Shaping a minibinder against an OspG kinase domain

Target, an OspG kinase domain-containing protein from an unclassified Symbiopectobacterium: MDTITLMKPDFPEHKVDFNVGKLIGEGTNGEVFIDADDNAYLIKIYLENEGESVAEVAKHEAEVFRRYYGEDAAMHLVDEEGVSYVRMYKIPGETLSSLPPGSLPNNAEEKFVDMFERLNKLGIMHNDLHSENVLWDSRSQSFFPIDINNIKEKFFNSDINEKIAINNYDQRNWASVLQCIAQKKSAITS

Starting binder, 66 residues: EDDEEEEEEELEELLEELAEYFRYYFPGASDRVVRLFISMARDYGRGDPELVEQYIGFFEYLKEAR

Structure prediction before any mutation:
């Protein structure tokens, strides 16, 4: 358990200490820990990736997370060294990949598409929805996206070859998720 | 322009084919689920119907891999 001192980029004089707890997972751009003092929240640390821009990545991910989950759902923060973090709601549920057989309802595919409908209405093109980035919450009977990134602007500004590569990755994720849903609807392992 | 109109017609034909493949792989899906998937694929393929062809080709690959 480590203590970190974080501040909003625009208000560096307002420093707050957070205790970082258990590693929950690894995202596209960093590692995610539970907030040890308030388990309703997670803290994602953004790892250096060729220098600058990690702050813009963190800011963007916080902004997209808030678009899906609400204005209070996430906040971009920095430490004294300029390392970026996002403190965000811990979204309920278990990853699709970790679900036991037979745990999904017969209409699970419809629930997954419901999640996509919301992303689409919010203008979010999430290109990384594999089975470890989708949560199933049995209480609400709903799927929730995590590690949300919005590539809509990047996609439509890309040339056709780049669009094809992005689309191909998306197809593989769709296949993985759909196969996983089918497996988790059945009590018999495939 | 004529190219845009021609691409729109080509896109709608591909989307109809994609809907058939989607229903084949997800026979329990409601019409609502199918229409939403097709609507998302349409957004991908506007101006670039080759992207919808990738979805169709991918479903064909899944069919043969089973």
């Amino acid at each position: 358990m480590d203590t970190i001192t974080l501040m909003k980029p625009d208000f560096p004089e307002h420093k707050v200490d957070f205790n970082v707890g258990k590693l929950i997972g690894e995202g596209t751009n960093g590692e995610v820990f539970i907030d040890a003092d308030d388990n309703a929240y997670l803290i994602k640390i953004y790892l250096e990736n060729e220098g600058e821009s990690v702050a813009e990545v963190a800011k963007h991910e916080a902004e997209v997370f808030r678009r899906y989950y609400g204005e209070d759902a996430a906040m971009h923060l920095v430490d004294e060294e300029g390392v970026s973090y996002v403190r965000m709601y811990k979204i309920p549920g278990e990853t699709l990949s970790s679900l036991p057989p037979g745990s999904l309802p017969n209409n699970a595919e419809e629930k997954f598409v419901d999640m996509f409908e919301r992303l689409n209405k919010l203008g979010i093109m999430h290109n990384d929805l594999h089975s470890e980035n989708v949560l199933w919450d049995s209480r609400s009977q709903s799927f929730f996206p995590i590690d949300i990134n919005n590539i809509k602007e990047k996609f439509f500004n890309s040339d056709i070859n780049e669009k094809i590569a992005i689309n191909n990755y998306d197809q593989r994720n769709w296949a993985s998720v759909l196969q996983c849903i089918a497996q988790k609807k059945s009590a018999i392992t495939s | 322009e004529d190219d845009e109109e021609e691409e729109e017609e080509e896109l709608e034909e591909l989307l109809e084919e994609l809907a058939e493949y989607f229903r084949y792989y997800f026979p329990g899906a409601s019409d609502r689920v199918v229409r939403l998937f097709i609507s998302m694929a349409r957004d991908y393929g506007r101006g670039d119907p080759e992207l919808v062809e990738q979805y169709i080709g991918f479903f064909e690959y899944l069919k043969e891999a089973r």

The site is mostly helical. At one end, the target's acidic Glu110, Asp114 and Glu117 border a hydrophobic patch around Val113, Phe116 and Trp174. Further along lie Met125 and Phe155, and a helix carrying Ile160, Lys163, Asn167 and Gln171. Every residue numbered above 100 here is the target's, and the rest are the binder's.

None of these binders has been made or tested, so all structures and binding effects are predictions. Each step changes the incumbent, the best design so far, and is compared with it.

What do D48N, L51I and Q54N do to the starting binder? Predicted binding is unchanged. Asn48 lacks the charge that paired Asp48 with Lys163, Ile51 shifts toward Ile160, and Asn54 leaves Ile164 while adding a hydrogen bond to Asn168. Tyr44 also loses its bond to Asp170. Gains and losses may cancel, and the starting design stays.

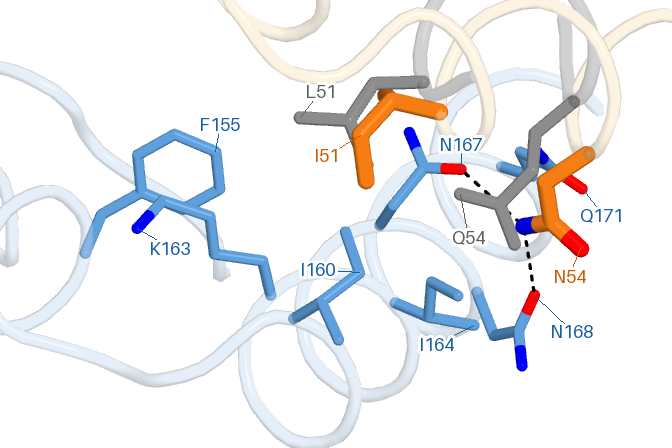
L51I and Q54N near Ile160, Asn167 and Asn168, with old side chains gray, new ones orange and target residues blue. Here and below, any dashes link polar atoms that lie close in one sampled model; the text counts only contacts that most of the models share.

How does V33Y fare together with L51T? Predicted affinity falls, and the variant cannot be placed reliably. Val33 sits against Glu110 and Val113, where tyrosine may be too bulky. Threonine offers Lys163 and Ile164 less nonpolar surface than Leu51 does. Either change could be responsible.

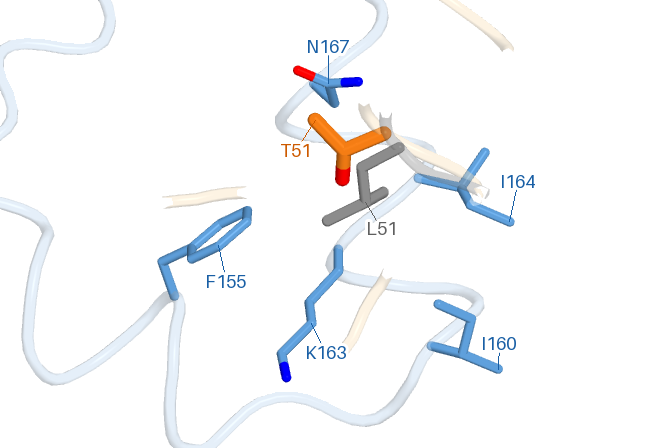
L51T laid onto the earlier design's pose, beside Lys163, Ile164 and Asn167.

What about E50L, F58L and L62M, along the binder's third helix? The prediction comes out level, so none is kept. Leu50 finds no lasting partner, Leu58 retains phenylalanine's contacts with Gln171 and Ala175 and adds Trp174, and Met62 reaches Leu178. Meanwhile, Asp48 loses its salt bridge.

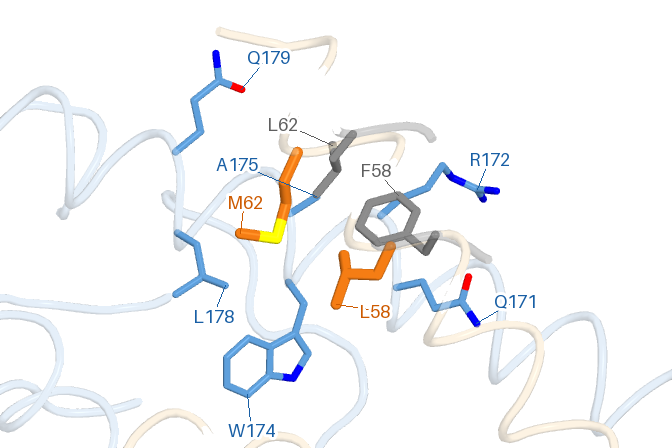
F58L and L62M with Gln171, Trp174, Ala175 and Leu178.

Suppose that helix takes Q54Y, Y55W and L62Y instead? Predicted binding again holds steady, and the incumbent remains. Trp55 exchanges a hydrogen bond to Asp170 for one to Asn167, and Tyr62 bonds to Gln179. Against that, position 54 lets go of Asn167 and Asp48 loses its salt bridge to Lys163.

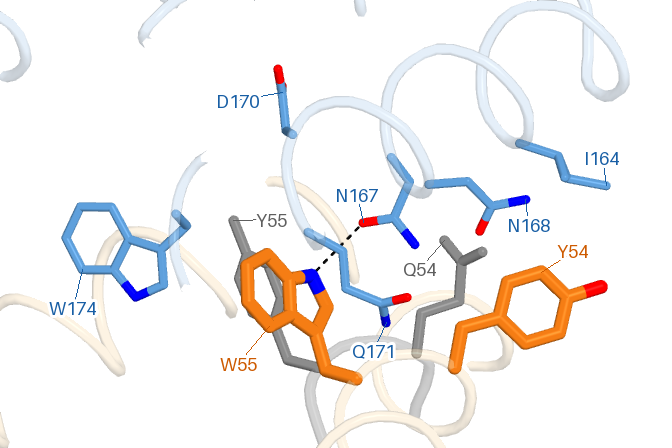
Y55W and Q54Y near Ile164, Asn167, Asp170 and Gln171.

What happens with R32K and L36R, facing the acidic patch? The modelled interaction gets weaker, leaving the pose uncertain. Arg32 bridges Glu110, Asp114 and Glu117, which lysine's smaller charged group may do less well. Leu36 covers Val113, so arginine there could bring charge onto a nonpolar surface.

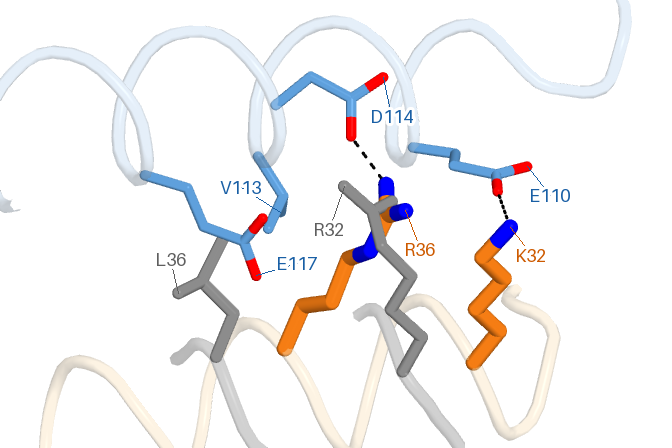
L36R and R32K beside Glu110, Val113, Asp114 and Glu117.

And Y55N on its own? Predicted affinity rises, making this the new incumbent. Tyr55 bonded to Asp170 and lay against Gln171. Asn55 keeps that packing and hydrogen-bonds to Asn167, with a backbone bond to Gln171 too. A compact amide seems to suit these polar neighbours, and it may let the binder settle differently, since Leu36 now reaches Trp174.

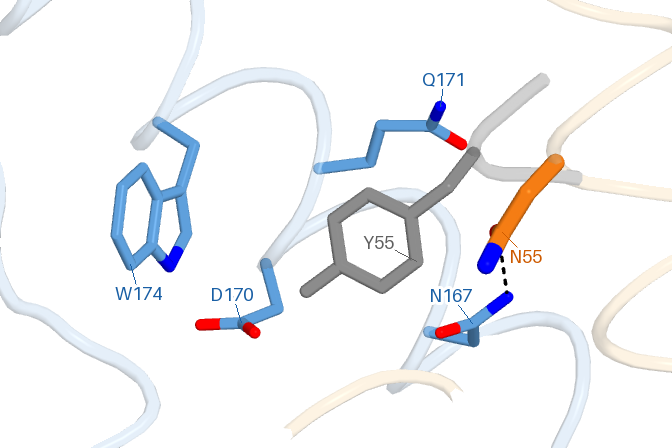
Y55N among Asn167, Asp170, Gln171 and Trp174.

With Asn55 in place, what do D48Q and L51I bring? The pair comes out ahead in the prediction and is carried forward. Gln48 stays on Ile160 without the Lys163 salt bridge, while Ile51 trades Ile164 for packing against Ile160 and Asn167. The branched side chain may fit better, but L51I was also part of the neutral first step, so its companions probably matter.

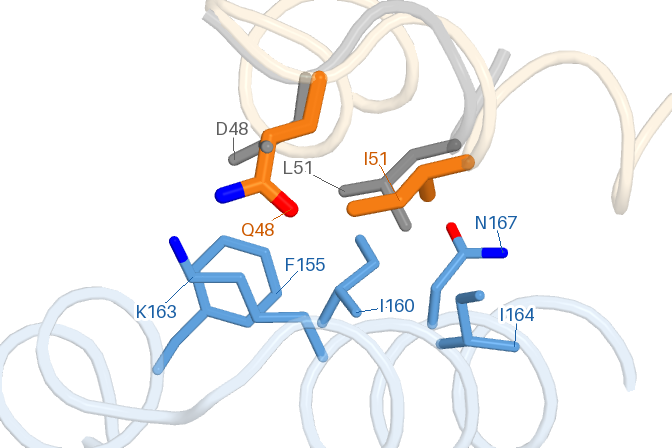
L51I and D48Q near Ile160, Lys163, Ile164 and Asn167.

How does the binder respond to Y44L and E50R? Predicted affinity falls sharply, and no dependable pose emerges. Tyr44 covers Met125 and Phe155 and hydrogen-bonds to Asp170, a bond leucine cannot make. Arg50 reverses a charge next to Ile160, perhaps repelling Lys163. This step cannot separate the two effects.

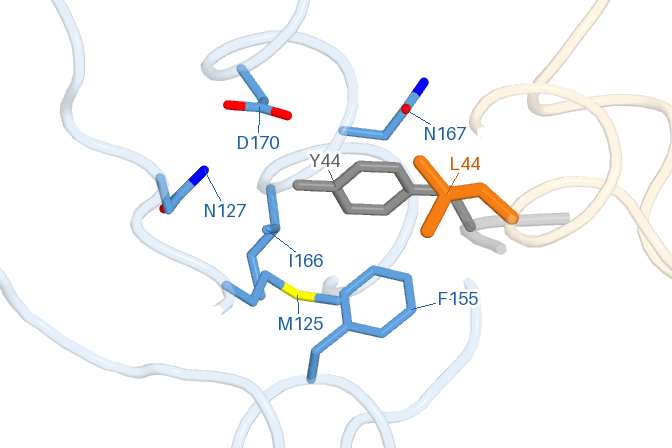
Y44L with Met125, Phe155, Asn167 and Asp170.

What follows from S30D, L36Q, Q48E and F58M? The modelled interaction gets much weaker, with the binder's placement unresolved. Ser30 hydrogen-bonds to Glu110, which would likely repel an aspartate. Gln36 brings a polar group to Val113, Phe116 and Trp174. Position 48 also gains a charge beside Ile160, and position 58 loses its ring against Gln171 and Arg172, so there are several suspects.

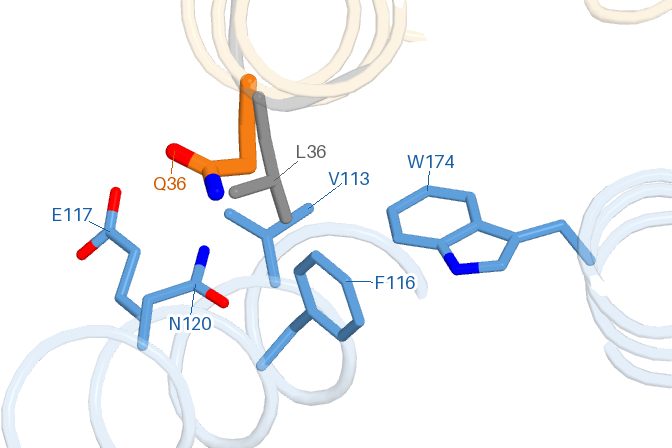
L36Q facing Val113, Phe116 and Trp174.

Where do F22Y, S30E and F59Y leave us? Predicted binding is unchanged, as is the incumbent. Position 22 swaps packing on Leu178 for a hydrogen bond to Gln171, and position 59 still only grazes the target. Glu30 drops serine's bond to Glu110, as expected between like charges, and Arg32 loses its bridge there too.

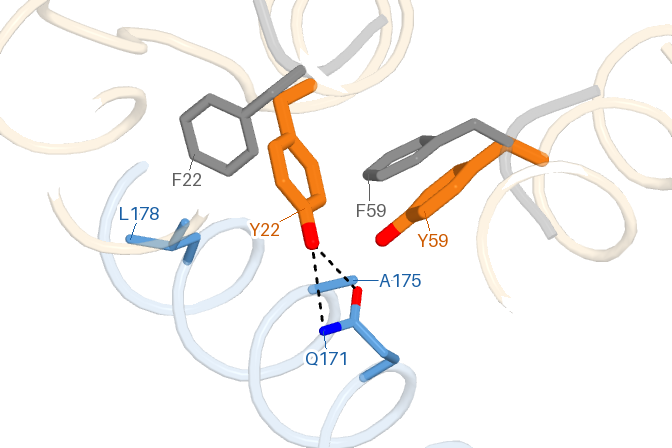
F22Y and F59Y near Gln171, Ala175 and Leu178.

What of F26W, S30R, Y44V and I51V together? They come out far behind in the prediction, without a trustworthy model of the complex. Valines may underfill the places Tyr44 occupies by Met125 and Phe155 and Ile51 occupies by Ile160. The larger Trp26 and Arg30 could instead crowd Leu178 and Glu110.

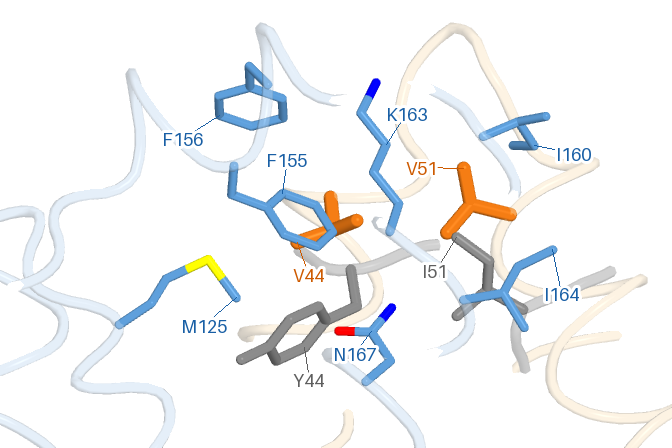
Y44V and I51V beside Met125, Phe155, Ile160 and Lys163.

What does F58Q do alone? Predicted binding is reduced. Phe58 lies against Gln171 and Arg172, whereas glutamine leaves both and touches only Asn168. Polar residues have nonpolar stretches in their side chains, and a hydrophobic partner probably covers those better.

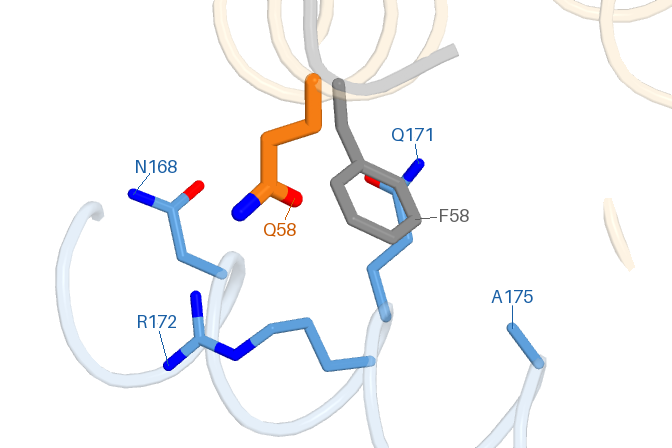
F58Q with Asn168, Gln171 and Arg172.

And another single change, M40N? Predicted affinity barely moves, so methionine stays. Met40 packs against Phe116 and Trp174. Asn40 keeps Phe116 and bonds to Asp170, just as Tyr44 loses its own bond to that residue. One partner for Asp170 appears simply to replace another.

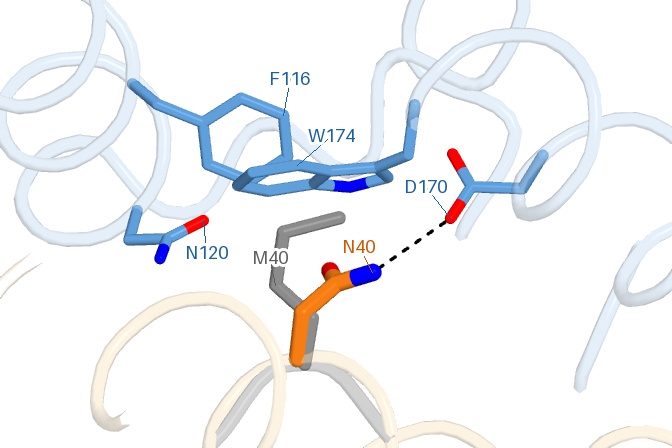
M40N among Phe116, Asp170 and Trp174.

What comes of F22L, R32Q and L36Y? The modelled interaction gets much stronger, and this design becomes the incumbent. Leu22 contacts Trp174 where phenylalanine touched Leu178. Tyr36 lies across Val113, Phe116 and Glu117, while Ala29, Val33 and Phe37 gain packing on the same target helix. Gln32 gives up arginine's salt bridges, so closer packing may outweigh them, though no single change can take the credit.

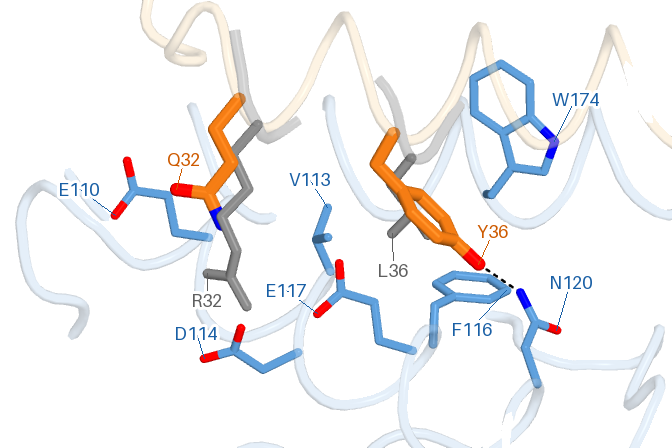
L36Y and R32Q near Glu110, Val113, Phe116 and Glu117.

What if Q32R, Y36F, M40N and Y44L come next? Predicted binding is improved, and all four are kept. Arg32 regains bridges to Asp114 and Glu117, and Phe36 holds tyrosine's contacts without the hydroxyl. Position 40 trades Trp174 for a hydrogen bond to Asn120. Leu44 keeps Met125 and Phe155. Why it is tolerated now is uncertain, but E50R is absent and the incumbent's Tyr44 had no bond to Asp170 left to lose.

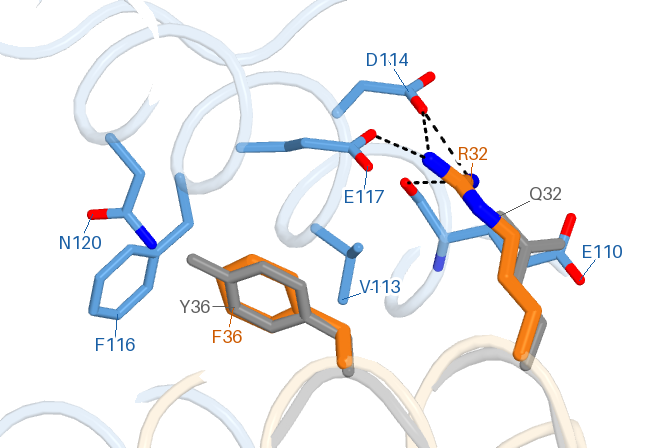
Y36F and Q32R with Val113, Asp114, Phe116 and Glu117.

How do F26L and L44T compare? Predicted affinity falls. Leu26 keeps Leu178 but loses the ring's contacts with Ala175 and Gln179, and Thr44 keeps Phe155 but loses Met125. Both smaller side chains cover less of the target, which plausibly explains the decline.

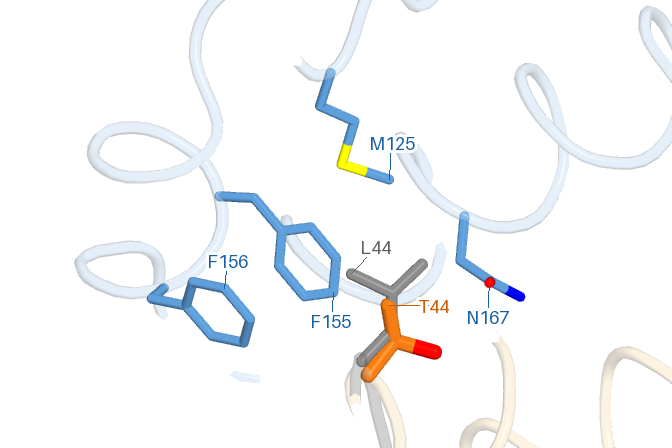
L44T beside Met125 and Phe155.

What do Q54N, F58V and F59W yield? This variant comes out behind in the prediction. Asn54 stays on Ile164, and Trp59 bonds to Gln171 and packs against Trp174 and Ala175. However, Val58 retains only Arg172, and Asn55 loses its backbone bond to Gln171. The tryptophan may be gaining contacts at its neighbours' expense.

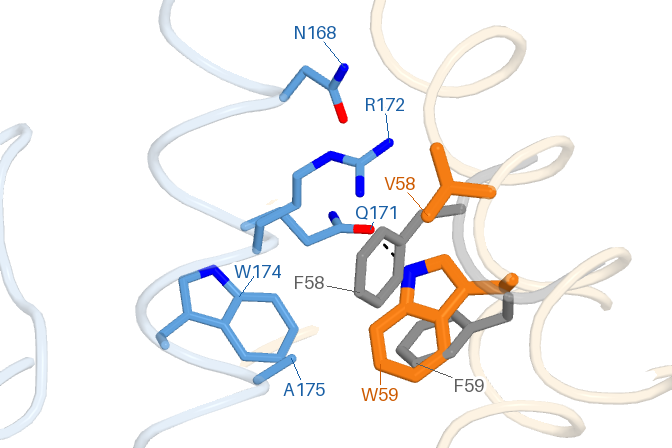
F58V and F59W near Gln171, Arg172, Trp174 and Ala175.

And F58V paired with Q54H? Predicted binding is about the same, and the incumbent stands. His54 rests on Ile164 as glutamine did, while Val58 loses Ala175 but holds Gln171 and Arg172 and adds Asn168. Valine can apparently serve here, so it is unlikely to explain the previous step by itself.

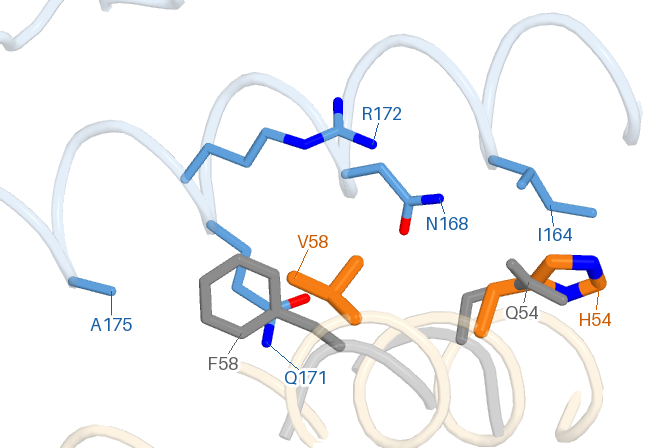
F58V and Q54H with Ile164, Asn168, Gln171 and Arg172.

The best design overall is therefore the one produced by Q32R, Y36F, M40N and Y44L. It comes out far ahead of the start in the prediction, with a confidently modelled interface, and its net changes are F22L, L36F, M40N, Y44L, D48Q, L51I and Y55N.

Final binder: EDDEEEEEEELEELLEELAEYLRYYFPGASDRVVRFFISNARDLGRGQPEIVEQNIGFFEYLKEAR

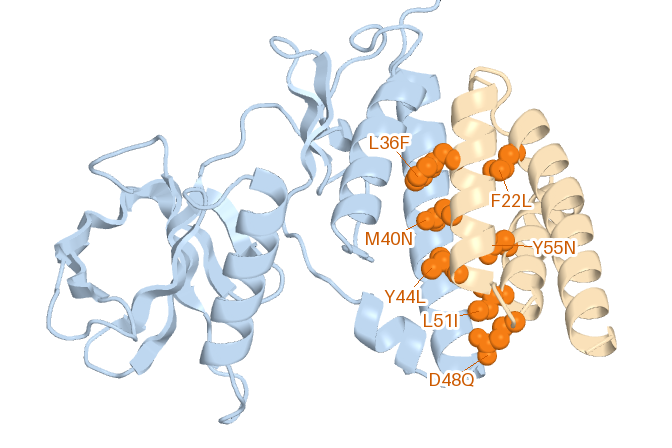
The final complex, with the target pale blue, the binder pale orange and side chains that differ from the start as orange spheres.

So what does this target want? The predictions favor nonpolar cover for the patch around Val113, Phe116, Trp174 and Leu178, supplied by an aromatic ring at binder position 36 along with Leu22, Phe26, Val33 and Phe37. At the acidic rim, Ser30 and Arg32 provide suitable partners, although the salt bridges are not indispensable. Toward the other end, the favored side chains are leucine or tyrosine at 44 against Met125 and Phe155, glutamine at 48 with isoleucine at 51 against Ile160 and Lys163, and a hydrophobic residue at 58 over Gln171 and Arg172. Asparagine at 55, bonding to Asn167, is the only change that improves predicted binding in isolation.

The predictions argue against glutamine at 58. Less firmly, because these changes came in groups, they disfavor arginine or glutamine at 36 and side chains as small as valine or threonine at 44 and 51.